User: My target is a bacterial cold-shock protein, from a family that binds single-stranded nucleic acids. What is the site like?

Target: MATGTVKWFNASKGFGFIASQDFPKDVFVHITAVKNAGLETLEEGQMVEFDAEPDRKDPSRTSAQNLKAI

Starting antibody Fv: VH: EVQLVQSGAEVKKPGASVKVSCKASGYILTKHFMHWVRQAPGQGLEWIGYINPGNGLATYRRKFQGRVTMTADTSTSTVYMELSSLRSEDTAVYYCARRLSQSSFDLFAYWGQGTLVTVSS VL: DVQVTQSPSSLSASVGDRVTITCRSSQSLTSYYGMNFLSWYLHKPGKAPQLLIYEASTRASGVPDRFSGSGSGTDFTLTISSLQPEDFATYYCQQSWDTPLTFGQGTKVEIK

Here is the predicted structure of the unmutated complex.
Amino acid sequence: MATGTVKWFNASKGFGFIASQDFPKDVFVHITAVKNAGLETLEEGQMVEFDAEPDRKDPSRTSAQNLKAI
Amino acid sequence: EVQLVQSGAEVKKPGASVKVSCKASGYILTKHFMHWVRQAPGQGLEWIGYINPGNGLATYRRKFQGRVTMTADTSTSTVYMELSSLRSEDTAVYYCARRLSQSSFDLFAYWGQGTLVTVSS
Amino acid sequence: DVQVTQSPSSLSASVGDRVTITCRSSQSLTSYYGMNFLSWYLHKPGKAPQLLIYEASTRASGVPDRFSGSGSGTDFTLTISSLQPEDFATYYCQQSWDTPLTFGQGTKVEIK
């Protein structure tokens, strides 16, 4: 599991980004992962734990799975 | 109502350091990242990096890595950018900037007034 | 790094002219969800940059209707439908797809 800080998130658009020292690029987060974590949205500056995997729709980008607010 | 107020102009010699302040009001500093952007005379805008004031962690553009340090003082609602080993090409207007909202991209709706840093021998 | 390149570098125009500025990205700025990670700024000497357009086509609050943005993928356009005296400035596009955040070189719009 990696940790990061939510850079921004837009619930109406259904995605956002996490800034993490474990990755050279911002990590994509889809609203599905947020809702699976029992959250409605994320806020800028919020700390999270996550598993990183290649994004299914844009494999040039990493996406967050198994999200956990901390 | 969001306001970003920067420290005044600076004149420095090559090899010195400069520390520019950006005092934020109209919002809680720790709720938003703060970015720094500069413009050298006759040049375009150049992003330097950002700081998360909530945890003090910063990300810098690679060309500035090792020469730039960003810090935050939440008690005074102020962020700082320090640039060391100054060169003449560091002469620029330095801006702090904040995103439009937590649900928007990295797009800068709020800017400080700018701080001119002049590096001359 | 994602590079954005503006065209033209400068132009001369008269009040009332239609002005078109293009921004081309080295990679797509359109997410799988259809959002465009491209913004436009107006910048005058001695002033802070002013956000004009975000998400390629959404006008920022208080920006006049004569400013419009369009495009997707790698190609984006800012249009000023009828140039006004206060519009003589330098315009920048900026990508927010990935860090480092990068700006175009700028397009200076000058009075003819």

Model: The site spans strands and loops, mixing exposed aromatic rings with charged side chains. All structures and binding outcomes here are computed, not measured. Numbering is sequential along each chain. I label antibody residues heavy-chain or light-chain; unlabelled residues are the target's.

User: What does heavy-chain F105W, in CDR-H3, do?

Model: The starting design has no reliably modelled pose, so the phenylalanine's contacts are unknown. Predicted affinity decreases, and the parent sequence, meaning the best so far, stays. The variant's pose is also uncertain, so contacts cannot explain this.

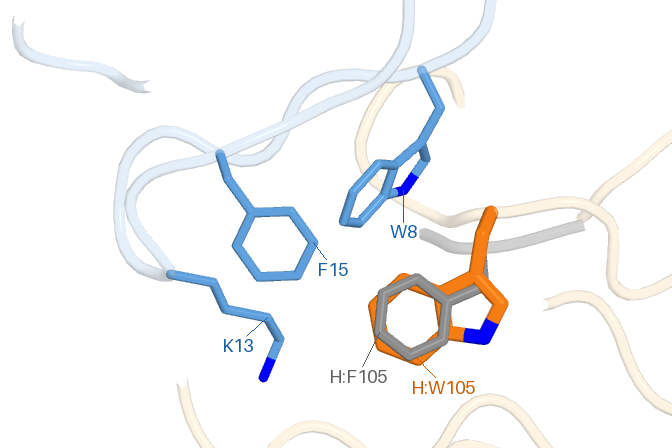
Heavy-chain F105W, with the old side chain gray, the new one orange, and target Trp8, Lys13 and Phe15 blue. Throughout, dashed lines are the polar contacts of just the one model drawn; some don't hold up in repeat predictions, and the text doesn't count them.

User: And heavy-chain G54R, in CDR-H2?

Model: The glycine likewise has no assignable contacts. Predicted affinity increases greatly, and this becomes the parent sequence. The arginine forms a salt bridge with Glu43, hydrogen-bonds to the Glu44 backbone and rests against Gly45. Its long, positive side chain probably anchors the antibody on this acidic loop.

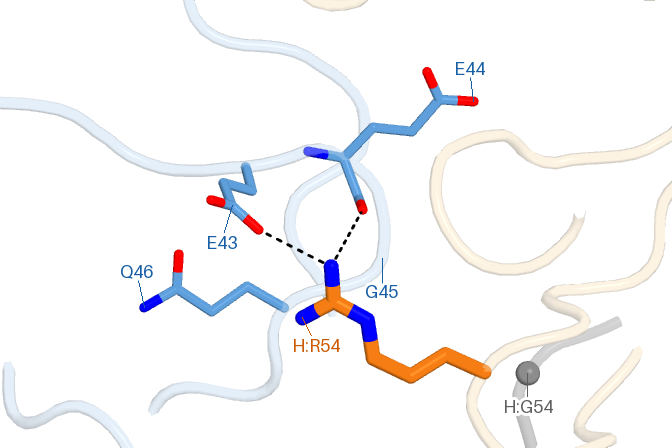
Heavy-chain G54R with target Glu43, Glu44, Gly45 and Gln46.

User: What about light-chain Y33T, in CDR-L1?

Model: The tyrosine lies against Phe15 and His30, hydrogen-bonding to the latter. There is a large decrease in predicted affinity. The pose becomes uncertain, plausibly because threonine is too short to replace either the ring or its distant hydroxyl.

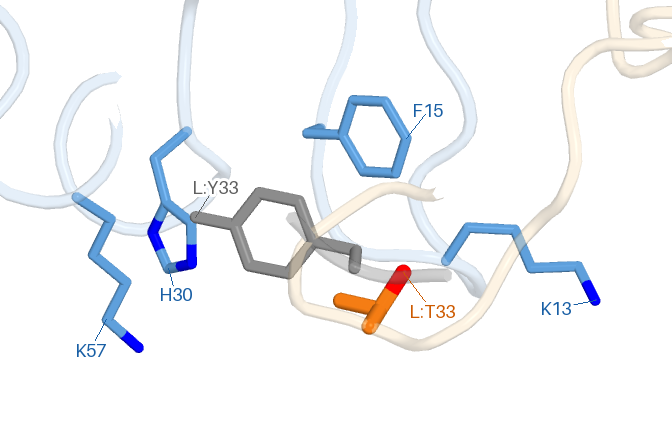
Light-chain Y33T with target Phe15 and His30.

User: How do heavy-chain F33L and D106E fare together?

Model: The CDR-H1 phenylalanine touches Thr5, Lys7, Glu44 and Gly45, its backbone hydrogen-bonding to Glu44. The CDR-H3 aspartate forms a salt bridge with Lys7. Predicted affinity increases, and both substitutions carry forward. Leucine keeps only the Glu44 contacts, while glutamate keeps the bridge and adds packing against Lys7. Heavy-chain Asn52 and Arg54 gain packing on Gly45 and Gln46 respectively. The fit may be closer, but this step cannot credit either substitution alone.

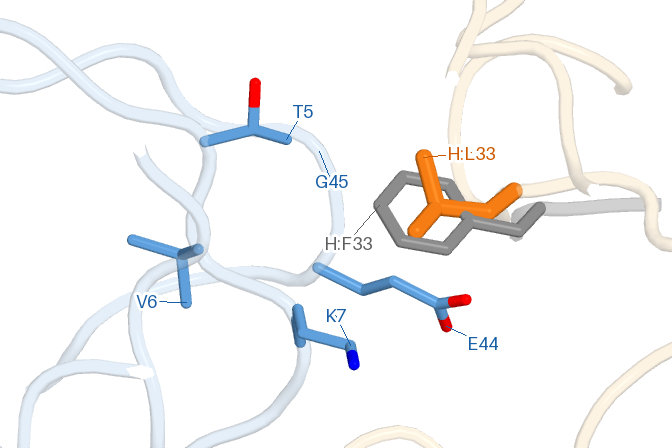
Heavy-chain F33L with target Thr5, Lys7, Glu44 and Gly45.

User: What happens with heavy-chain L33A?

Model: The leucine meets Glu44 through packing and a backbone hydrogen bond. Predicted affinity decreases sharply. Alanine keeps only the bond, and heavy-chain Asn52 loses its hydrogen bond to Gly45. A methyl group seems too small to support this patch.

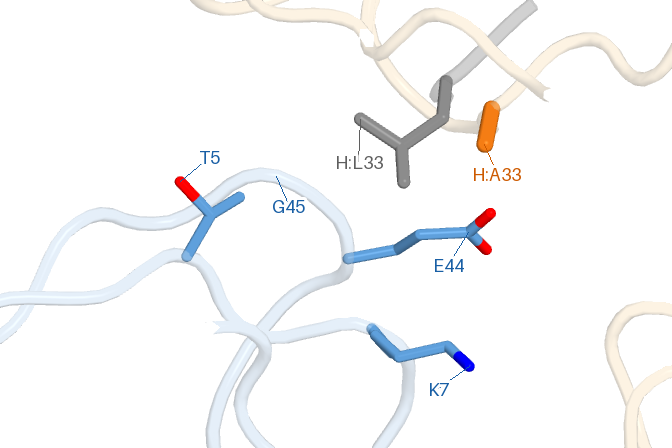
Heavy-chain L33A with target Glu44 and Gly45.

User: And heavy-chain E106Y?

Model: The glutamate lies along Lys7 and pairs with its charge, though close to the negative Asp26. This step brings a large decrease in predicted affinity. No dependable pose remains, probably because tyrosine adds bulk and removes the salt bridge.

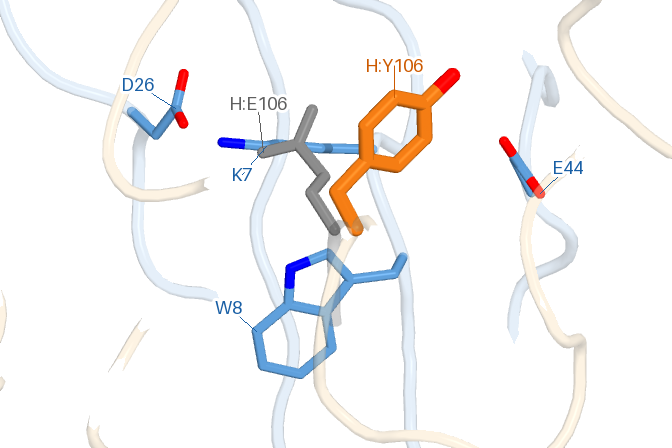
Heavy-chain E106Y with target Lys7 and Asp26.

User: What about light-chain Y32E with W97F?

Model: The CDR-L1 tyrosine touches Lys57. The CDR-L3 tryptophan contacts Phe17, Phe28 and Arg61, its backbone hydrogen-bonding to Arg61. Predicted affinity decreases. Glutamate still touches Lys57 but sits near Asp55, and phenylalanine only grazes Arg61. Repulsion, lost aromatic packing or both may outweigh a new salt bridge from light-chain Asp98 to Arg61.

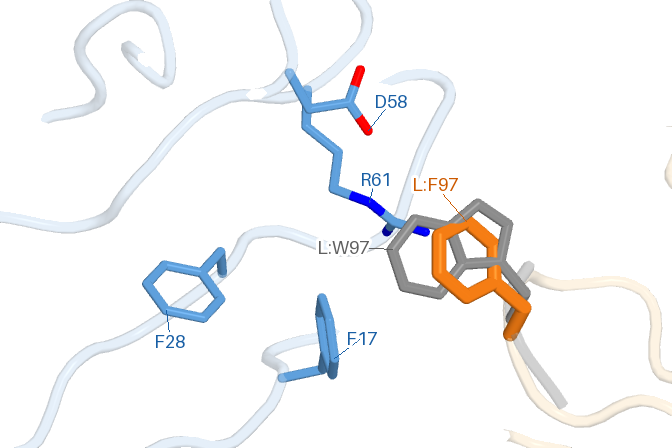
Light-chain W97F with target Phe17, Phe28 and Arg61.

User: What does heavy-chain F105G do?

Model: In the current parent sequence, the phenylalanine rests on Trp8. Predicted affinity increases, so glycine is kept. It hardly reaches Trp8, but heavy-chain Ser104 gains a hydrogen bond to Asn10, and light-chain Tyr32 and Tyr33 now meet Phe28. Less bulk or more flexibility may let the surrounding loops settle.

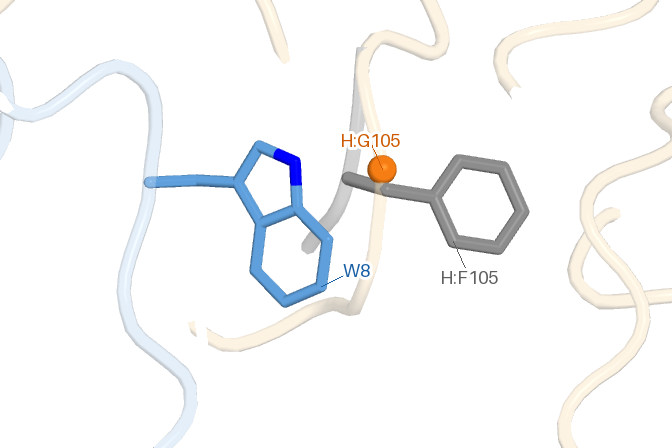
Heavy-chain F105G with target Trp8.

User: And heavy-chain L33F with light-chain T99V?

Model: The leucine contacts Glu44, and the CDR-L3 threonine hydrogen-bonds to Lys7. The pair decreases predicted affinity. Phenylalanine regains its broader contacts, but heavy-chain Asn52 loses packing on Gly45, and valine has no hydroxyl to offer Lys7. Either substitution could be responsible.

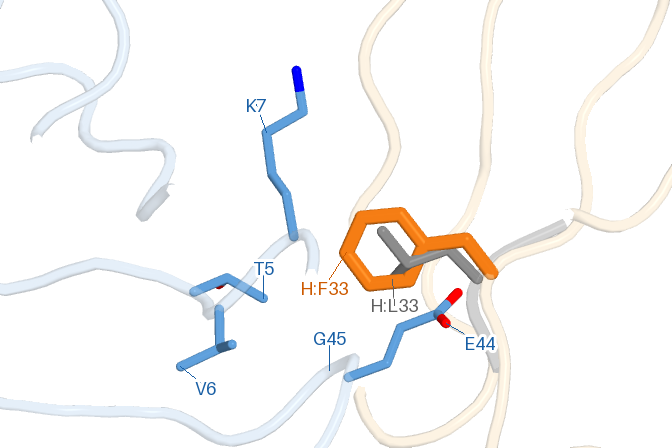
Heavy-chain L33F with target Thr5, Lys7, Glu44 and Gly45.

User: How does heavy-chain R99F, in CDR-H3, fare?

Model: The arginine lies against Trp8 and Glu44, forming a salt bridge with the latter. Predicted affinity decreases steeply. The antibody can no longer be placed reliably, suggesting that a neutral ring cannot replace that charge pairing.

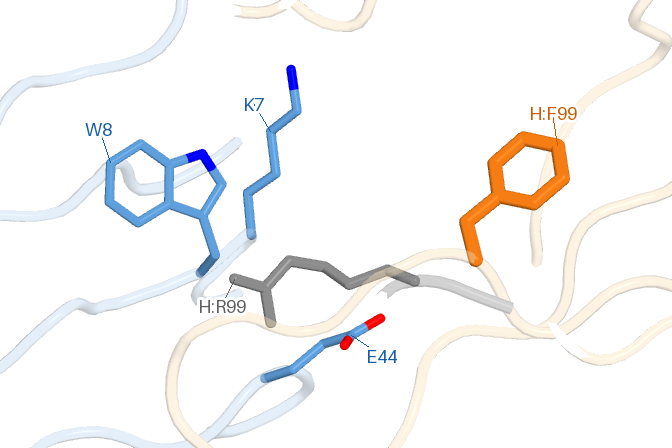
Heavy-chain R99F with target Trp8 and Glu44.

User: What about light-chain Y32E with W97G?

Model: The tyrosine now touches Phe28 and Lys57, and the tryptophan only Arg61. Predicted affinity is about unchanged, and the parent sequence stays. Glutamate contacts Lys57 near the acidic Asp55 and Asp58, while glycine preserves the backbone hydrogen bond to Arg61. That bond, absent with phenylalanine earlier, may matter more than the ring, although the parent sequences differ.

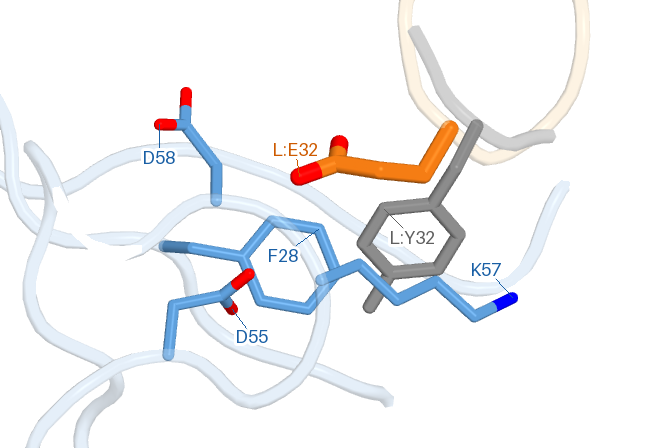
Light-chain Y32E with target Phe28, Asp55, Lys57 and Asp58.

User: And heavy-chain N55Y with R99K?

Model: The CDR-H2 asparagine just brushes Met47, while the arginine engages Trp8 and Glu44. Together they give way to a variant whose predicted affinity decreases. Tyrosine packs against Met47, and lysine keeps the arginine's packing without its salt bridge. Heavy-chain Arg54 also loses its bridge to Glu43. The lost bridges are a likely cause, though neither substitution is isolated.

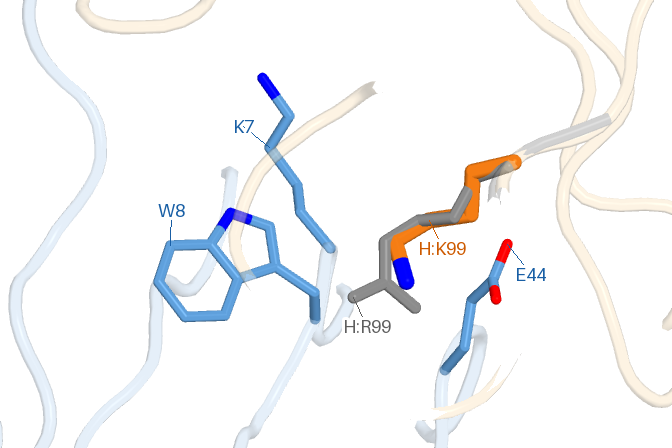
Heavy-chain R99K with target Trp8 and Glu44.

User: What do light-chain M35L and F37L do?

Model: In CDR-L1, the methionine touches Lys13 and Phe15, and the phenylalanine touches Trp8, Phe15 and Phe17. Predicted affinity holds roughly level, and neither is adopted. Light-chain Leu35 keeps both contacts, whereas light-chain Leu37 only skims Trp8. Light-chain Tyr32 may compensate by reaching Phe15, Phe17 and Asp55.

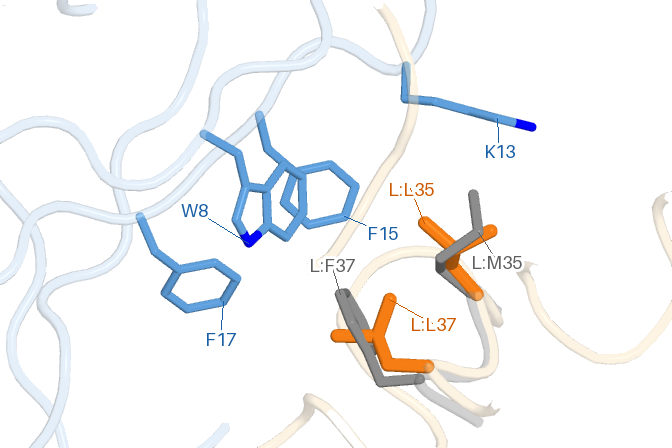
Light-chain M35L and F37L with target Trp8, Lys13, Phe15 and Phe17.

User: What about heavy-chain L33D?

Model: The leucine sits against Glu44, with a backbone hydrogen bond to it. Here predicted affinity decreases. Aspartate retains both contacts but puts a negative charge beside Glu44, so repulsion is a reasonable explanation.

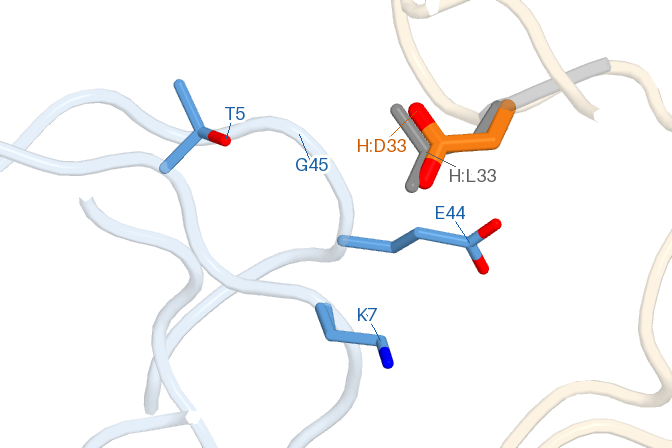
Heavy-chain L33D with target Lys7 and Glu44.

User: And heavy-chain G105K?

Model: The glycine makes only marginal contact with Trp8. Predicted affinity decreases greatly. Lysine scarcely touches Trp8 either, and the Asn10 and Phe28 contacts that came with glycine disappear. This again suggests that a large side chain hinders neighbouring residues.

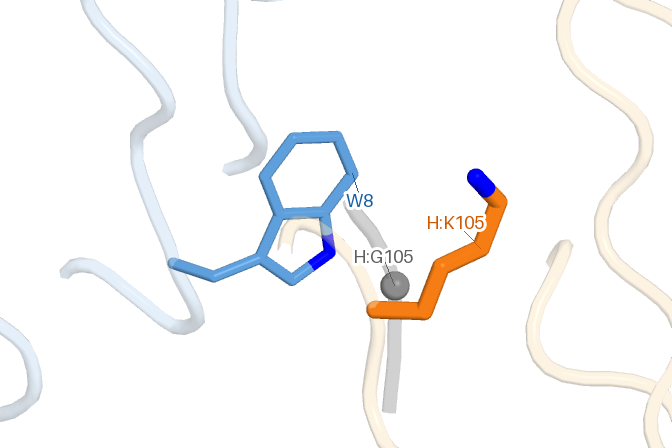
Heavy-chain G105K with target Trp8.

User: How does heavy-chain E106D fare?

Model: The glutamate offers Lys7 both packing and a salt bridge. Predicted affinity stays about the same, and the parent sequence keeps glutamate. Aspartate preserves the bridge, so charge appears to matter more than length. This hints that heavy-chain F33L drives the earlier paired gain, though the background has changed.

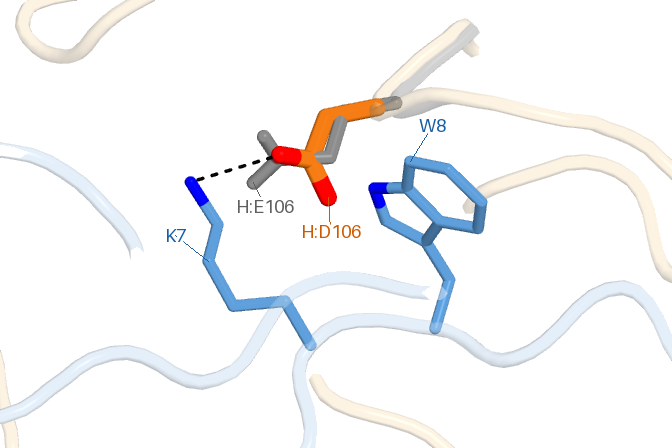
Heavy-chain E106D with target Lys7 and Trp8.

User: What happens with heavy-chain R99H?

Model: The arginine spans Trp8 and its charge partner Glu44. A large decrease in predicted affinity follows. Histidine touches and hydrogen-bonds to Glu44 but loses Trp8 and the salt bridge, probably because it is shorter and mostly neutral.

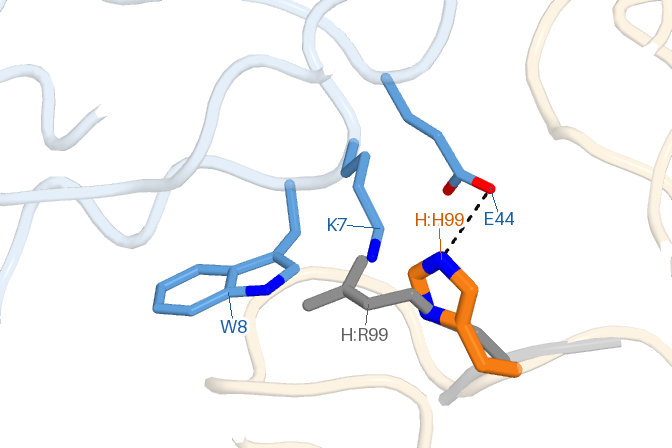
Heavy-chain R99H with target Trp8 and Glu44.

User: And heavy-chain R99G?

Model: The same Trp8 and Glu44 contacts are involved. Predicted affinity decreases sharply. Glycine makes no lasting contact, the pose shifts, and heavy-chain Ser104 loses Trp8 and Asn10. The arginine seems to help position CDR-H3.

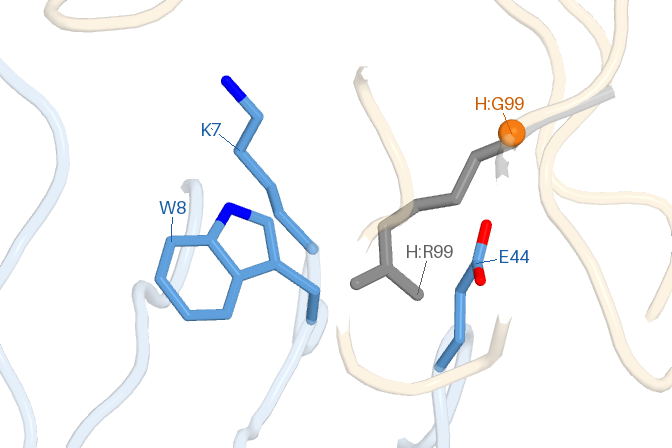
Heavy-chain R99G with target Lys7, Trp8 and Glu44.

User: Which design ranks highest overall?

Model: The one carrying heavy-chain F33L, G54R, F105G and D106E, with the light chain unchanged. Its interface is confidently modelled, and its predicted affinity is far above the starting design's.

Its sequence is: VH: EVQLVQSGAEVKKPGASVKVSCKASGYILTKHLMHWVRQAPGQGLEWIGYINPRNGLATYRRKFQGRVTMTADTSTSTVYMELSSLRSEDTAVYYCARRLSQSSGELFAYWGQGTLVTVSS VL: DVQVTQSPSSLSASVGDRVTITCRSSQSLTSYYGMNFLSWYLHKPGKAPQLLIYEASTRASGVPDRFSGSGSGTDFTLTISSLQPEDFATYYCQQSWDTPLTFGQGTKVEIK

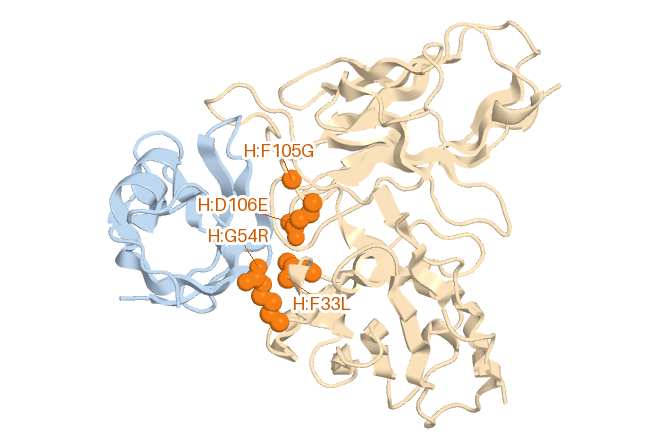
The whole final complex, with the target pale blue, the antibody pale orange, and side chains that differ from the start as orange spheres.

User: What does this target want from a binder?

Model: The predictions favor complementary charges: arginines at heavy-chain 54 and 99 for Glu43 and Glu44, and either acidic residue at heavy-chain 106 for Lys7. They also favor a medium-sized hydrophobic residue, leucine, at heavy-chain 33, glycine at heavy-chain 105, and tyrosine at light-chain 33 against Phe15, Phe28 and His30. Light-chain positions 32, 35, 37 and 97 tolerate some paired substitutions.

They argue against replacing heavy-chain Arg99 or shortening light-chain Tyr33, and against a tiny or acidic residue at heavy-chain 33, a large one at heavy-chain 105, or a neutral ring at heavy-chain 106.